Biochemist: The target is the papillomavirus protein E6, with this sequence: METYRPSNVAEYCAFYNLNFTDVGMRCCFCKAWLNCVELASFHYKSLSLLWRDNNVFACCCQCLRLSAKYEMERFYRCSVKAKIIEDVVQTPLIEIVIRCFHCFALLDLIEKIEHKYRDDSFHLVRHFWRGECRHCCRK

The starting minibinder is: MSRRLRRLSPAARRLIRNILELAAEIAETGEPVHLGDDGKGFEADAEFAVDFAKFVRREFQRQN

All structures and effects on binding discussed here are computed rather than measured. What happens with phenylalanine in place of the binder's Asn18?

Structural biologist: The substitution is predicted to be neutral. Asn18, in the first helix, hydrogen-bonds to the backbone of target Cys30 and rests against Lys31. Phenylalanine gives up the hydrogen bond but lies against both residues, which may be an even trade. The starting design remains our baseline.

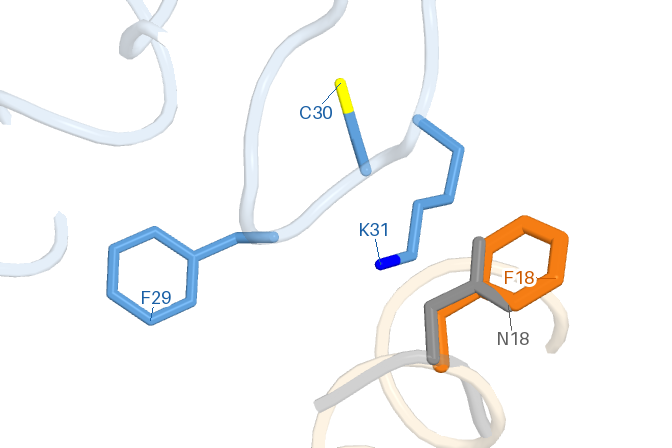
Phenylalanine in place of Asn18, with the old side chain gray, the new one orange, and target Phe29, Cys30 and Lys31 blue. These views use one predicted model apiece and draw its polar contacts as dashes; the text counts only contacts that most of the models share.

Biochemist: And aspartate in place of Glu43, in the binder's second strand?

Structural biologist: Predicted binding is essentially unchanged. The backbone hydrogen bond to target Arg126 persists, and aspartate adds a salt bridge to the same residue. Some packing also appears elsewhere, but these gains bring no clear advantage, so Glu43 stays.

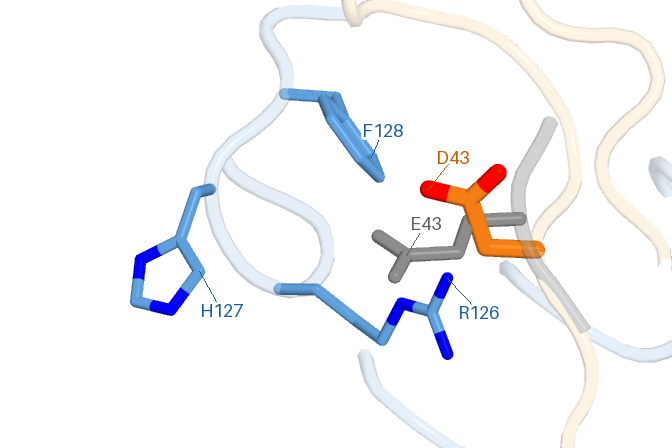
Aspartate in place of Glu43, beside target Arg126, His127 and Phe128.

Biochemist: What about alanine in place of its neighbor, Phe42?

Structural biologist: That is predicted to weaken binding. The binder's ring sits against target Phe29, Ser67 and Phe104, whereas alanine only grazes Glu71 and Arg126. A methyl group is probably too small to fill this largely hydrophobic site.

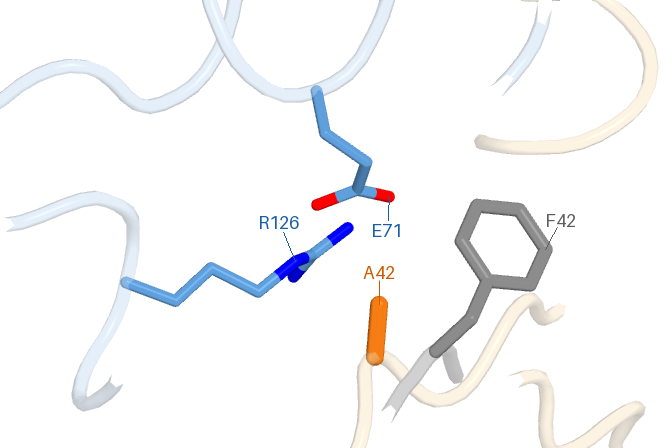
Alanine in place of Phe42, with the old binder laid onto the new pose and target Glu71 and Arg126 shown.

Biochemist: In the binder's second helix, how does threonine in place of Phe52 fare?

Structural biologist: It is predicted to bind far worse. Phe52 nestles among target Phe29, Leu66, Ser67 and Tyr70. The threonine variant cannot be placed reliably on the target, so its contacts are unknown. My inference is that a short, polar, beta-branched residue covers this surface poorly and may also suit the helix less well.

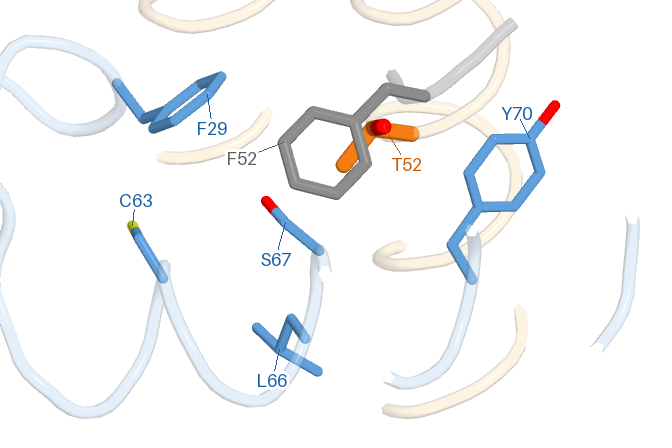
Threonine in place of Phe52, with target Phe29, Leu66, Ser67 and Tyr70.

Biochemist: One turn along, what does arginine in place of Phe55 do?

Structural biologist: The predicted effect is strongly negative. Phe55 lies against target Leu66, Lys69 and Tyr70. The modelled arrangement with arginine is too uncertain to interpret, but removing the ring and bringing a positive charge near Lys69 could both be costly.

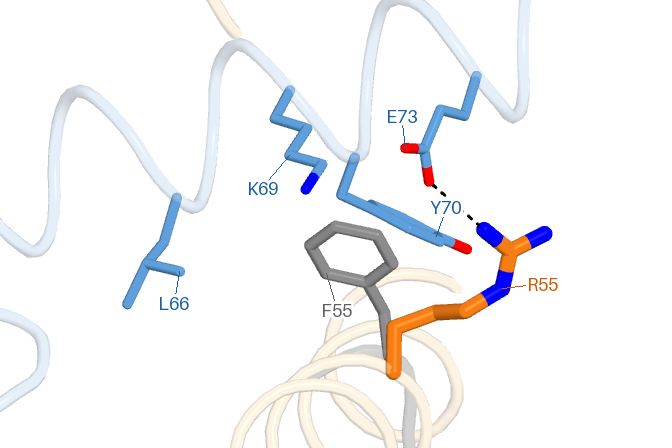
Arginine in place of Phe55, with target Leu66, Lys69, Tyr70 and Glu73.

Biochemist: And methionine in place of Phe55?

Structural biologist: That too is computed to be highly unfavorable. Methionine still reaches target Leu66 and Tyr70 but loses Lys69. Together, the two rounds suggest that hydrophobicity alone is insufficient here, and that a broad, rigid ring fits better than a flexible chain.

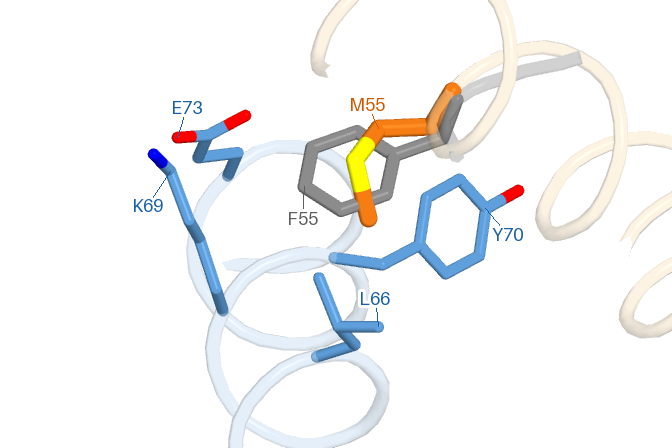
Methionine in place of Phe55, with target Leu66, Lys69, Tyr70 and Glu73.

Biochemist: What is the outcome with glutamine in place of the binder's Phe52?

Structural biologist: It is predicted to bind worse. Glutamine hydrogen-bonds to target Ser67 and stays against Tyr70, but loses the ring's contacts with Phe29 and Leu66. Target Leu66 also exchanges binder Phe55 for Phe60 as a partner. The hydrogen bond apparently does not repay the lost nonpolar contact.

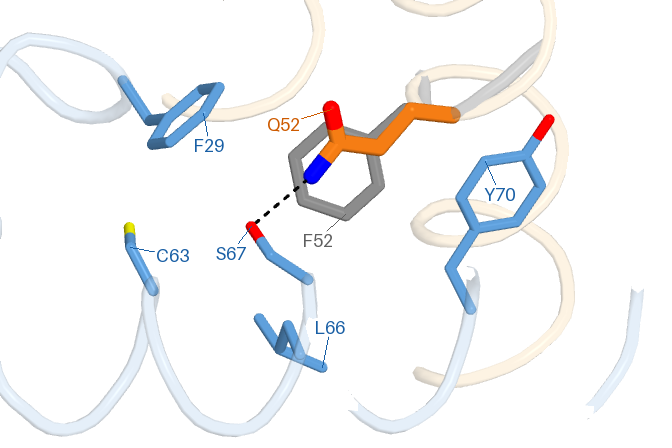
Glutamine in place of Phe52, with target Phe29, Leu66, Ser67 and Tyr70.

Biochemist: How about glutamate in place of Ile26, in the binder's first helix?

Structural biologist: It is predicted to weaken binding greatly. Both side chains only brush target Arg52. Binder Leu22 loses its contact with that arginine, while binder Leu15 and Leu35 gain target Cys63 and Cys28, respectively. These shifts do not explain so large an effect. Possibly isoleucine supports the binder's own fold, where a charge would be disruptive.

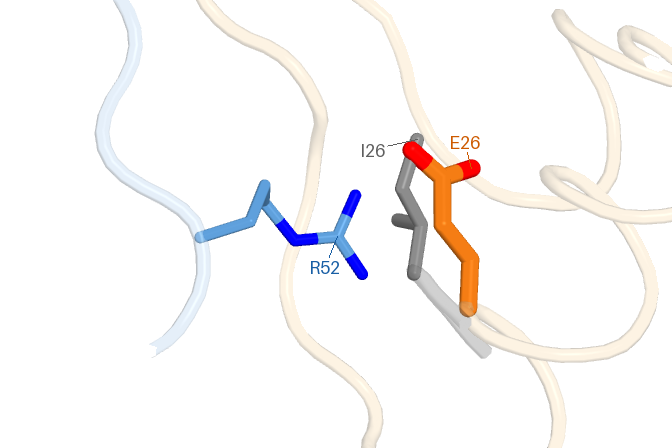
Glutamate in place of Ile26, with target Arg52.

Biochemist: And serine in place of His34, in the binder's first strand?

Structural biologist: This substitution is predicted to strengthen binding, and Ser34 becomes part of the baseline. Histidine and serine alike make only marginal contact with target Ser48 and Leu50, so the contacts offer no explanation for the gain.

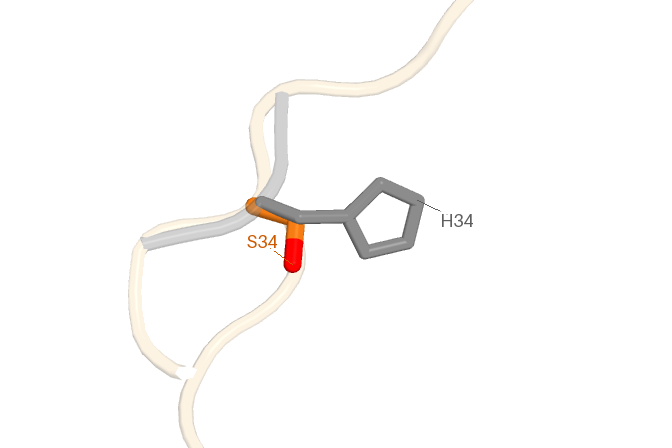
Serine in place of His34, with no target residue close enough to be drawn.

Biochemist: On that baseline, what comes of arginine in place of Leu22?

Structural biologist: The predicted effect is neutral, so Leu22 stays. From the first helix, leucine touches target Phe29 and Arg52. Arginine instead hydrogen-bonds to the backbone of target Cys28 and leans on Phe57, with its charge close to that of Arg52. Salt bridges form from binder Glu21 to target Lys31 and from binder Glu31 to target Arg52. However, binder Leu15 loses target Phe29, and binder Thr29 loses a hydrogen bond to Arg52. The gains and losses plausibly cancel.

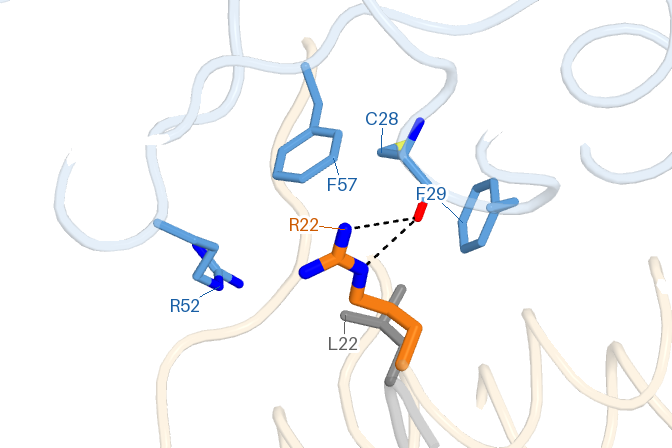
Arginine in place of Leu22, with target Cys28, Phe29, Arg52 and Phe57.

Biochemist: What about leucine in place of the binder's Phe52?

Structural biologist: That is computed to be favorable, and Leu52 joins Ser34 in the baseline. Leucine keeps target Phe29 and Tyr70 while giving up Leu66 and Ser67, and binder Val56 takes over from Phe55 against Leu66. Set beside threonine and glutamine, this suggests that the position needs a sizable nonpolar side chain that reaches Phe29, though not necessarily an aromatic one.

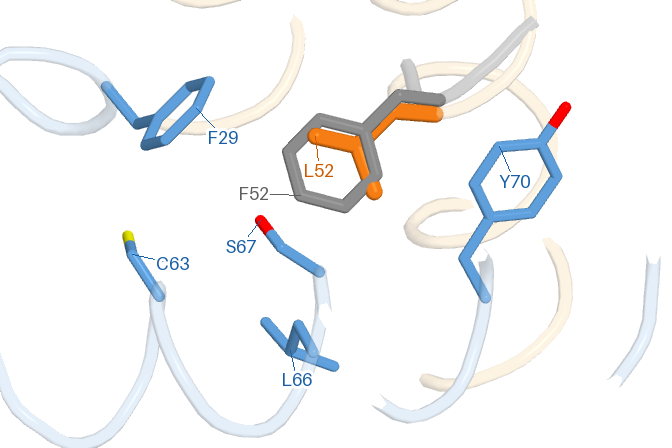
Leucine in place of Phe52, with target Phe29, Leu66, Ser67 and Tyr70.

Biochemist: How does the round with arginine in place of the binder's Phe42 turn out?

Structural biologist: It is predicted to be strongly deleterious. Arginine keeps contact with target Phe104, hydrogen-bonds to Ser67 and forms a salt bridge with Glu71, but it loses Phe29 and sits near the positive Arg130. Binder Leu35 also loses its contact with the target's own Phe42 and its backbone hydrogen bond with target Ser48. Placing a charge in this site probably costs more than the new polar bonds return.

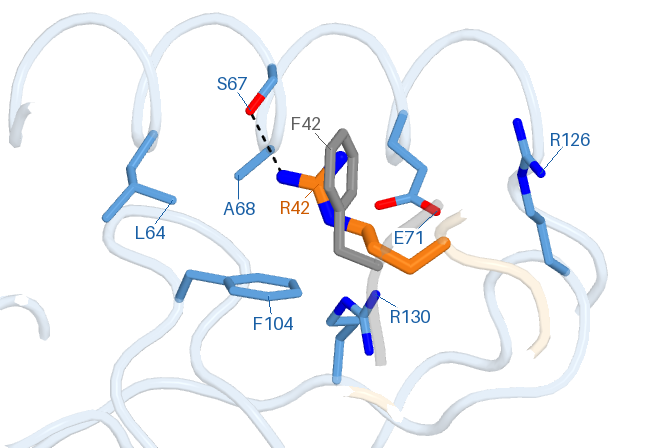
Arginine in place of binder Phe42, with target Ser67, Glu71, Phe104 and Arg130.

Biochemist: And histidine in place of Phe48, in the binder's second helix?

Structural biologist: That variant is predicted to bind much worse. In the baseline, Phe48 spans target Tyr70, Glu71, Phe75 and Arg126, and histidine retains only Phe75. The smaller, more polar ring seems unable to cover the patch, despite new contacts from binder Lys40 to target Phe128 and Arg130.

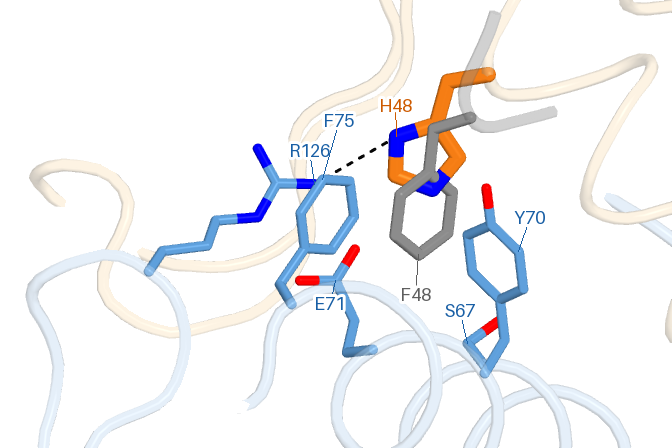
Histidine in place of Phe48, with target Tyr70, Glu71, Phe75 and Arg126.

Biochemist: What does serine in place of Phe48 do?

Structural biologist: The predicted effect is negative, though less severe than with histidine. Serine merely skims target Tyr70, giving up the ring's packing. Both results point to a need for a large nonpolar surface here, but the contacts do not show why the smaller serine is tolerated better.

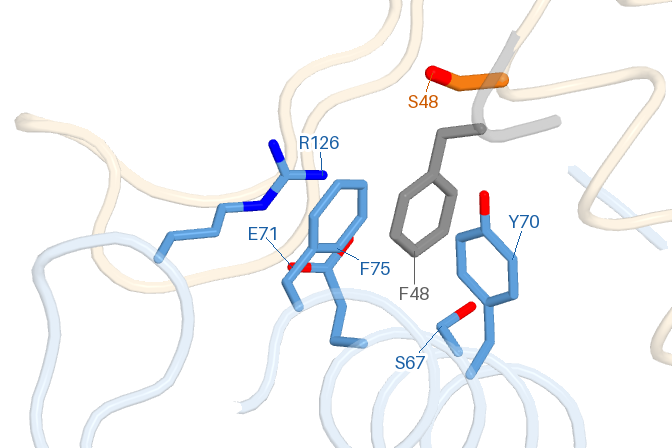
Serine in place of Phe48, with target Tyr70, Glu71, Phe75 and Arg126.

Biochemist: In the loop between the binder's strands, what about proline in place of Gly41?

Structural biologist: It is computed to be very unfavorable. Glycine's backbone hydrogen-bonds to target Arg130. Proline loses that bond and makes only glancing contact with target Phe128, and the backbone pairing of binder Leu35 with target Ser48 also disappears. The loop may need a shape that glycine allows and proline's ring forbids.

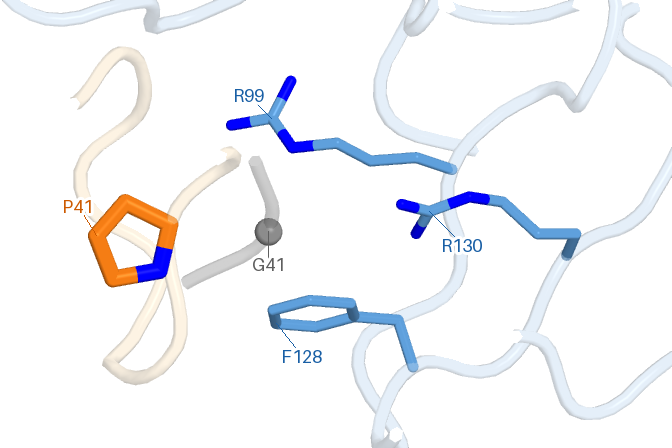
Proline in place of Gly41, with target Arg99, Phe128 and Arg130.

Biochemist: And leucine in place of the binder's Phe42?

Structural biologist: It is predicted to be beneficial and is carried into the baseline. Leucine keeps the ring's partners, target Phe29, Ser67 and Phe104. In the adjoining loop, binder Asp38 gains contact with target Val97 and a salt bridge with Arg99, and binder Lys40 meets target Phe128, although binder Leu35 loses its backbone bond to Ser48. Unlike alanine or arginine, leucine appears to preserve the hydrophobic fit, perhaps while letting the loop settle closer.

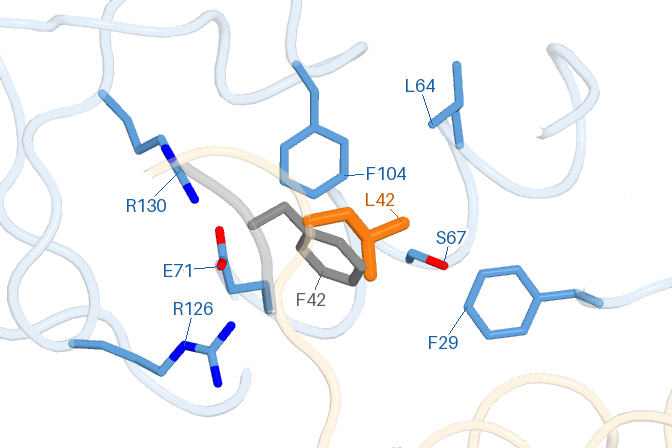
Leucine in place of binder Phe42, with target Phe29, Ser67 and Phe104.

Biochemist: Which design comes out best overall?

Structural biologist: The one combining Ser34, Leu42 and Leu52. It is predicted to bind far better than the starting design, and its interface is modelled with confidence. Its sequence is: MSRRLRRLSPAARRLIRNILELAAEIAETGEPVSLGDDGKGLEADAEFAVDLAKFVRREFQRQN

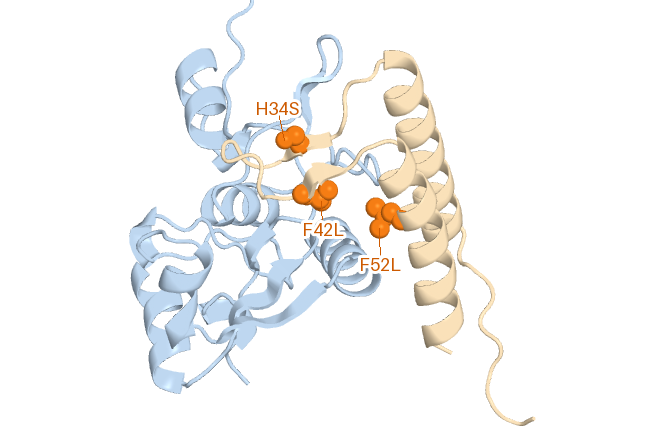
The whole final complex, with the target pale blue, the binder pale orange, and the side chains that differ from the start as orange spheres.

Biochemist: So what does this target want from a binder?

Structural biologist: The predictions favor a hydrophobic interface carried by binder positions 42, 48, 52 and 55. At 42 and 52, which both meet target Phe29 and Ser67, leucine does best among the residues tried, ahead of phenylalanine. At 48 and 55, which both lie against target Tyr70, phenylalanine is preferred to every alternative tried. The predictions also favor glycine at 41, with its backbone bond to target Arg130, along with isoleucine at 26 and serine at 34, although those two hardly touch the target. Binder positions 18, 22 and 43 each tolerate the one substitution tried.

They disfavor small, polar or charged side chains at the main hydrophobic positions, even ones that add a hydrogen bond or salt bridge, as well as methionine at 55, proline at 41 and glutamate at 26.